User: How can a nanobody grip a helical surface of small, mostly nonpolar side chains bordered by charges? The target is an Asp23/Gls24 family envelope stress response protein from a Dermatophilaceae bacterium.

Target: MTRELPSAETVDVIRAAVLGVPGVAGLHAGAYGEAATHFPGRSVPGVQVRPEGASVHLVLAWGAPAEATASEVRAVVSRITDRPVDVVIEDVAGPAGPMMGEDSGP

Starting nanobody: QVQLVESGGGLVQPGGSLRLSCAASGSTSSINSMGWYRQAPGEQRESVASMFSSGKLDYADSVKGRFTISRDNAKNTVALQMNSLKPEDTAVYYCHALSITPSSVNQYWGQGTQVTVSS

Predicted structure:
Amino acid sequence: MTRELPSAETVDVIRAAVLGVPGVAGLHAGAYGEAATHFPGRSVPGVQVRPEGASVHLVLAWGAPAEATASEVRAVVSRITDRPVDVVIEDVAGPAGPMMGEDSGP
Amino acid sequence: QVQLVESGGGLVQPGGSLRLSCAASGSTSSINSMGWYRQAPGEQRESVASMFSSGKLDYADSVKGRFTISRDNAKNTVALQMNSLKPEDTAVYYCHALSITPSSVNQYWGQGTQVTVSS
Repeated sequence: MTRELPSAETVDVIRAAVLGVPGVAGLHAGAYGEAATHFPGRSVPGVQVRPEGASVHLVLAWGAPAEATASEVRAVVSRITDRPVDVVIEDVAGPAGPMMGEDSGP
Repeated sequence: QVQLVESGGGLVQPGGSLRLSCAASGSTSSINSMGWYRQAPGEQRESVASMFSSGKLDYADSVKGRFTISRDNAKNTVALQMNSLKPEDTAVYYCHALSITPSSVNQYWGQGTQVTVSS
């Protein structure tokens, strides 16, 4: 059992696990960019891991059940980090998918 | 249990290309994502590219436009096409899989394949 200091690998694995949960459209750095982990030359929005706990800030997919999605994210991440996990839903994706202004269709 | 076998590493000059392949065998029905991580000397292992069971793709910013992940679902195989290689891409590349069930999250790693980009 490893509850050691967060590593870049651990943060990246948590990102992958969260993005794989049904109902998650993406990760979010917070309204002011405050919710990210910074490494030399890159950052990972929406995932923070500290010895006392982890936080995940996500974008909910259109129509997804908010409480159930947050609960699943919490469960998945807590099994990776073996520490308390907070989940914050920062935004909801539009009905056409990603929030980048894409139209419906390919 | 899932076993991952990588292939395709090697030595290549800057600007060159390599194609890595990873095959998964065993209890593969609950694999939620497969992808590639890399570890350069003196660095922590970092994500390079991932493919999710939904079809969603995720790339590190440093490789976008140069690397492409693809899959053959019939074979449980993912490949990483690496183009326009740079010396900073030199690392051991590891195949990685996450298996997610209602009660567990399991990680699986390959043994790694060396990619060296040098003139």

Model: It has to fit a shallow surface while accommodating those charges. All structures and binding effects here are predictions, not measurements. Numbering is sequential along each chain, without an antibody scheme. Each candidate is built on and compared with the incumbent, the best design so far.

User: What does p.Gln107Glu do in the binder's CDR3?

Model: Predicted affinity decreases, so Gln107 stays. Both side chains rest against target Val13, but the pose shifts, and binder Tyr37 loses target Asp12 and Val13. A negative charge may be unwelcome beside that nonpolar valine.

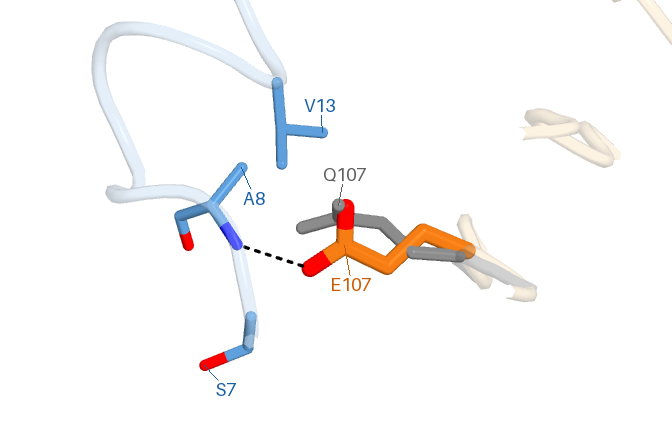
Mutation p.Gln107Glu near target Ser7, Ala8 and Val13 (blue), with the old side chain gray, the new one orange and the old binder laid onto the new pose. In every panel, a dashed line is a polar contact in that particular model; the description keeps to bonds found in a majority of the models.

User: And p.Leu98Val, in the same loop?

Model: It is predicted to be very damaging and is dropped. Binder Leu98 lies against target Ala16 and Ala17, whereas valine yields no reliable binding pose. Alanines protrude little, so a shorter side chain may fail to reach them.

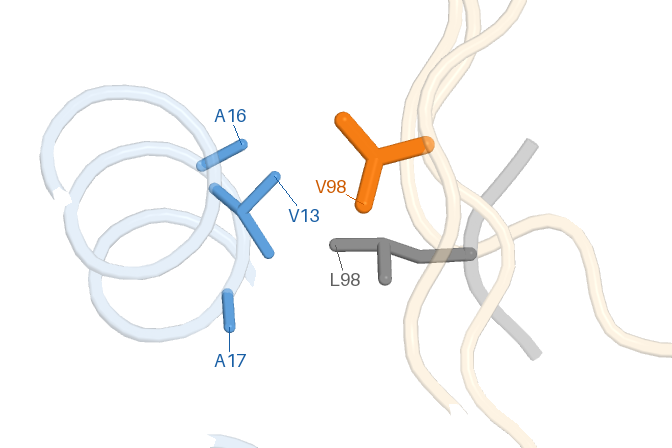
Mutation p.Leu98Val with target Val13, Ala16 and Ala17.

User: What about p.His96Val, at the base of CDR3?

Model: It scores below the incumbent, so His96 remains. Histidine grazes target Val13, while valine makes no consistent contact. The binder shifts, gaining hydrogen bonds elsewhere but loosening its framework's hold on target Ser7, Ala8 and Val13. Histidine may help set the docking angle.

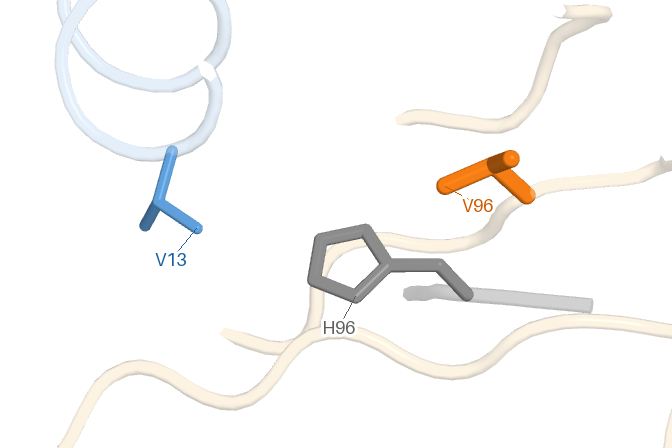
Mutation p.His96Val with target Val13.

User: How does p.Leu98Ile fare?

Model: Predicted affinity decreases sharply, and leucine stays. Its packing against target Ala16 and Ala17 gives way to an uncertain pose. Isoleucine matches leucine in size but branches nearer the backbone, as valine does, suggesting that shape matters beyond hydrophobicity.

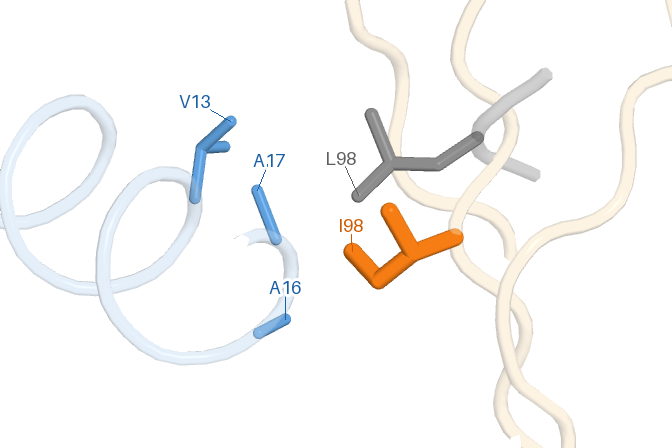
Mutation p.Leu98Ile with target Val13, Ala16 and Ala17.

User: What happens with p.Asp58Asn in CDR2?

Model: It scores far below the incumbent and is discarded. Binder Asp58 forms a salt bridge with target Arg15, and with asparagine the binder cannot be placed confidently. Since the amide is similar in size but neutral, the charge is probably what matters.

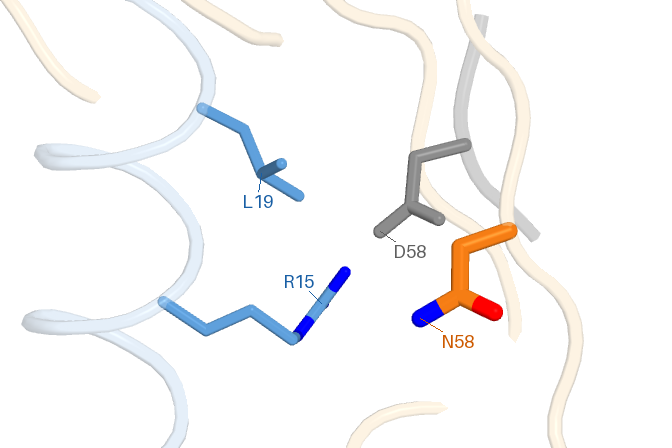
Mutation p.Asp58Asn with target Arg15 and Leu19.

User: And p.Leu98Gly?

Model: It is predicted to be severely damaging, so leucine again remains. Glycine removes the side chain covering target Ala16 and Ala17, and no dependable pose emerges. Lost packing is a likely cause, perhaps compounded by a more flexible backbone.

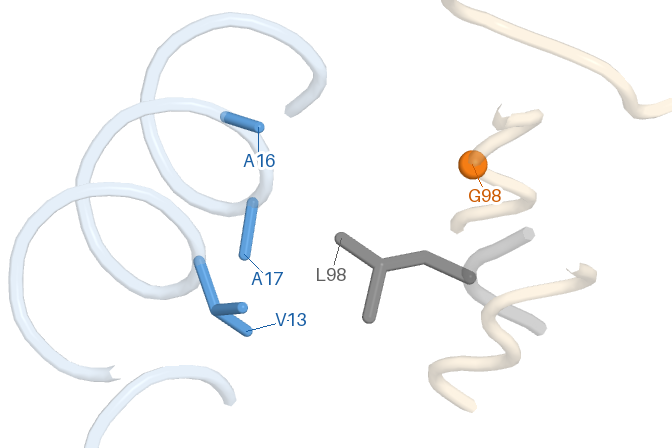
Mutation p.Leu98Gly with target Val13, Ala16 and Ala17.

User: What does p.Ile100Val do in CDR3?

Model: Predicted affinity decreases, and the incumbent stands. Isoleucine sits against target Val76, which valine only brushes. Binder Arg45 also loses its backbone hydrogen bond to target Glu9. Removing a carbon seems to leave position 100 short of reach.

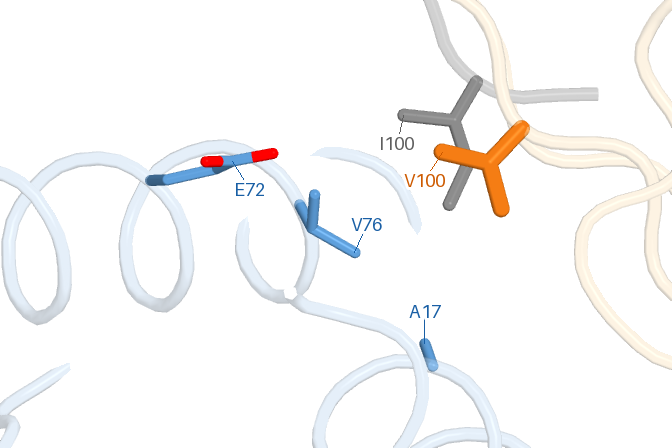
Mutation p.Ile100Val with target Ala17, Glu72 and Val76.

User: How about p.Ser33Val in CDR1?

Model: It is predicted to be advantageous and becomes the incumbent. Serine has no lasting contact, whereas valine lightly meets target Ala16 and Gly20. Binder His96 also settles against target Val13, and binder Ile100 against target Ala17. A small nonpolar group plausibly suits this stretch of helix better than a hydroxyl.

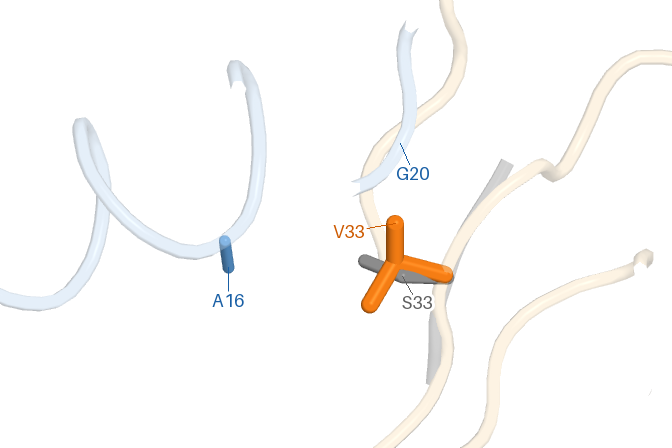
Mutation p.Ser33Val with target Ala16 and Gly20.

User: With Val33 in place, what does p.Ser103Thr do in CDR3?

Model: It scores level with the incumbent and is not adopted. Either residue hydrogen-bonds to target Arg79 through its backbone, which may explain why an extra methyl group matters little.

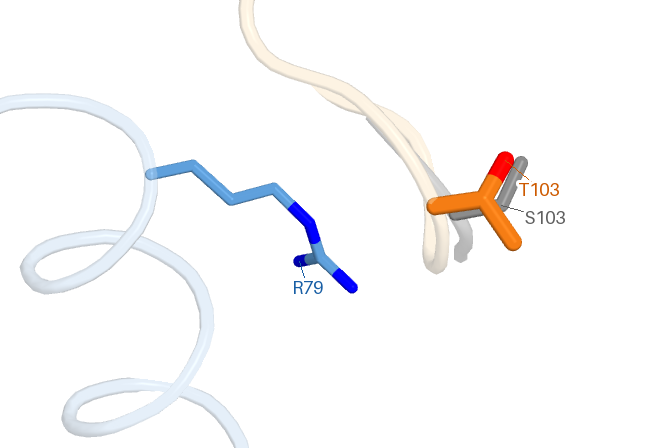
Mutation p.Ser103Thr with target Arg79.

User: And next door, p.Pro102Ala?

Model: Predicted affinity is essentially unchanged, so proline stays. Alanine gains a backbone hydrogen bond to target Arg79 where proline has no regular contact. Added loop flexibility might offset that bond, but the contacts alone do not explain the tie.

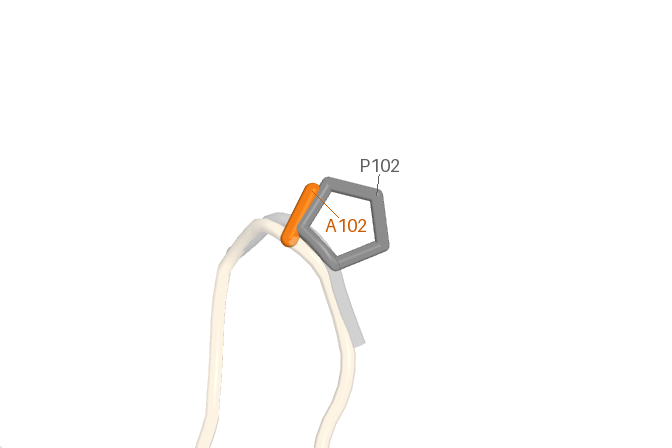
Mutation p.Pro102Ala, with no target residue close enough to draw.

User: What about p.Gln107His?

Model: It scores far below the incumbent and is set aside. Binder Gln107 leans on target Val13, while histidine leaves the pose unresolved. Together with the glutamate result, this suggests that a neutral, flexible side chain fits better than a charge or a rigid ring.

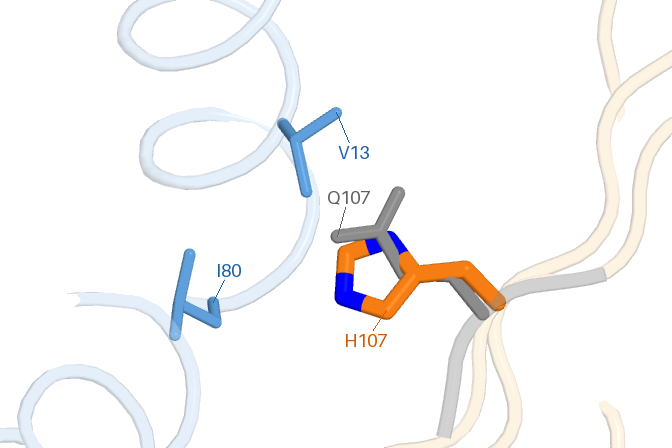
Mutation p.Gln107His with target Val13 and Ile80.

User: How does p.Leu57Thr in CDR2 compare?

Model: It scores above the incumbent, so Thr57 is carried forward with Val33. Neither leucine nor threonine consistently touches the target, and the contacts leave the gain unexplained.

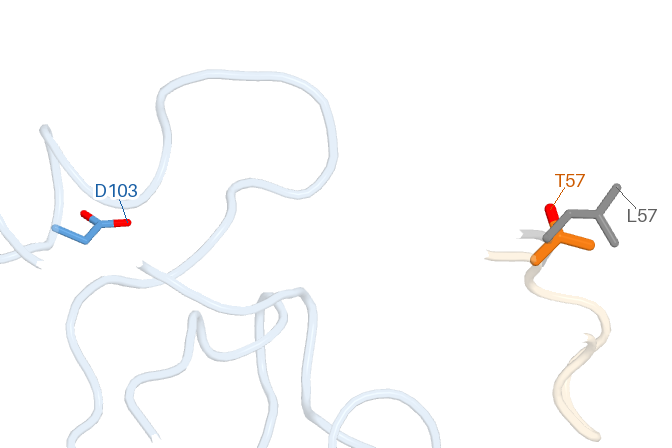
Mutation p.Leu57Thr with target Asp103.

User: And p.Phe52Tyr, also in CDR2?

Model: It is predicted to be tolerated, without benefit, so Phe52 stays. Both rings cover target Leu19 and Gly20, and tyrosine also meets Ala16, as phenylalanine does in the starting design. The shared flat ring probably does the work, since glycine lets it approach the helix closely.

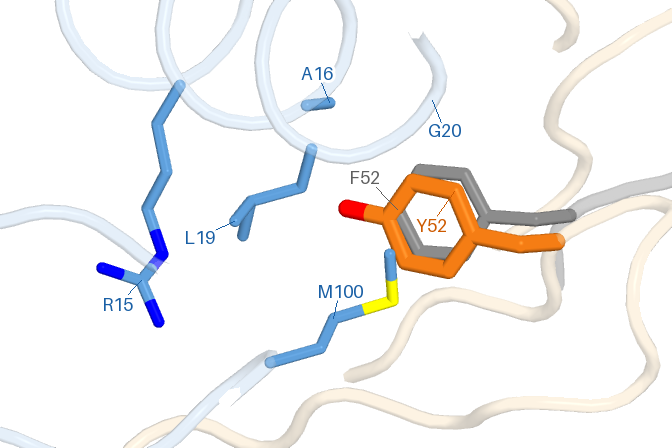
Mutation p.Phe52Tyr with target Arg15, Ala16, Leu19, Gly20 and Met100.

User: What does p.Ile100Trp do?

Model: Predicted affinity increases greatly, making this candidate the incumbent. In the preceding design, binder Ile100 only skims target Val76. Tryptophan spreads across target Ala17, Gly20, Val21 and Val76 and hydrogen-bonds to Glu72. Binder Leu98 gains target Val13 as binder Gln107 loses it, and contacts from binder Tyr37 to target Asp12 and binder Pro102 to target Arg79 lapse.

The broad indole appears to bridge the two helical stretches while offering its NH to an acidic neighbor. That fits the order of valine, isoleucine and tryptophan, in which predicted affinity rises with reach.

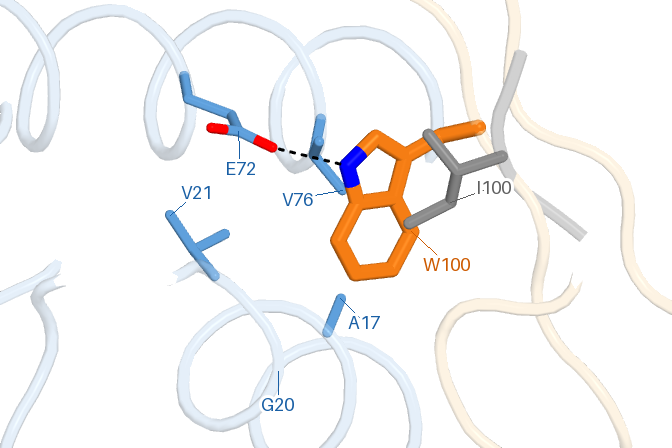
Mutation p.Ile100Trp with target Ala17, Gly20, Val21, Glu72 and Val76.

User: On that background, what about p.Ser104Ile in CDR3?

Model: It scores about the same and is not retained. Both residues merely graze target Arg79, so the larger hydrophobic group apparently finds nothing more to cover.

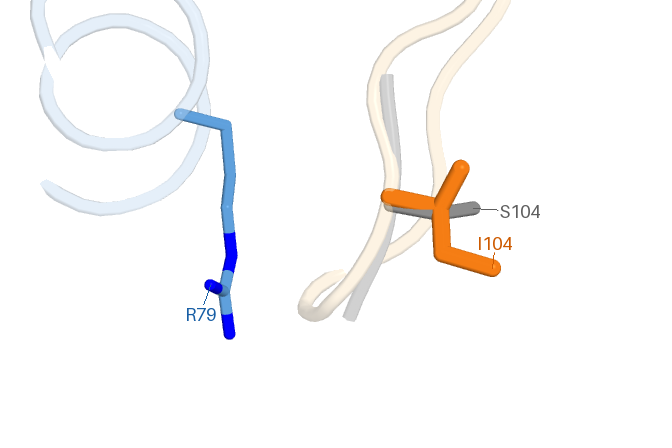
Mutation p.Ser104Ile with target Arg79.

User: And p.Gly55Arg in CDR2?

Model: Predicted affinity holds steady, and glycine stays. Neither residue engages the target persistently, although binder Gln44 loses contact with target Ser7. The added charge seems to have no partner.

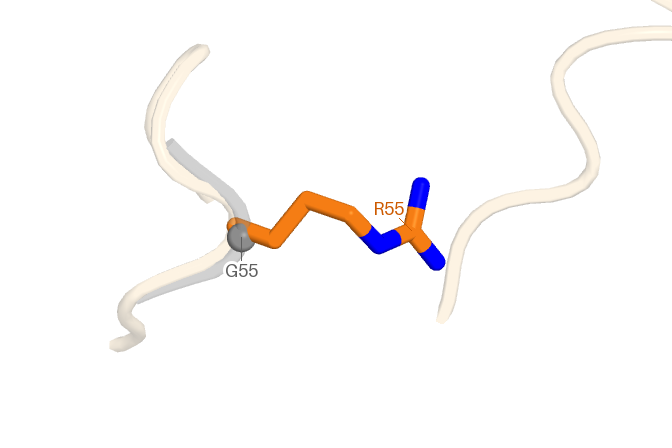
Mutation p.Gly55Arg, with no target residue near enough to show.

User: Which design comes out best overall?

Model: The one carrying p.Ser33Val + p.Leu57Thr + p.Ile100Trp. It scores far above the start, and its interface is predicted with confidence.

Final nanobody: QVQLVESGGGLVQPGGSLRLSCAASGSTSSINVMGWYRQAPGEQRESVASMFSSGKTDYADSVKGRFTISRDNAKNTVALQMNSLKPEDTAVYYCHALSWTPSSVNQYWGQGTQVTVSS

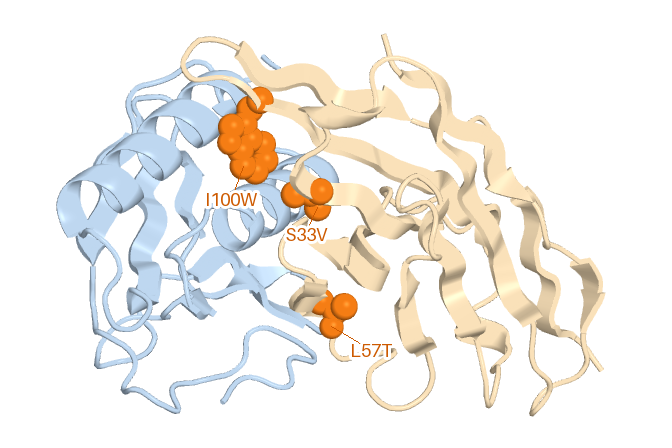
The whole final complex, with the target pale blue, the binder pale orange and side chains that differ from the start as orange spheres.

User: So what does this target want from a binder?

Model: The predictions favor closely fitted nonpolar cover for its helices. On the binder, that means leucine at 98 over target Val13, Ala16 and Ala17, and tryptophan at 100 spanning target Gly20 and Val76 while bonding to Glu72. An aromatic ring at binder position 52 and a small hydrophobe at 33 extend the patch. At its edge, they favor a negative charge at binder 58 facing target Arg15, and threonine at 57 for unclear reasons.

Other modelled contacts go untested by mutation. Binder Val105 nestles against target Val76, Arg79 and Ile80, while the binder's framework residues Arg45 and Glu46 form salt bridges with target Glu9 and Arg42, respectively.

The predictions argue against shortening or rebranching binder Leu98, shrinking position 100, neutralizing Asp58, replacing His96 with valine, or putting glutamate or histidine at 107. The mutations at binder positions 55 and 102 to 104, where contact is absent, faint or through the backbone, make little predicted difference.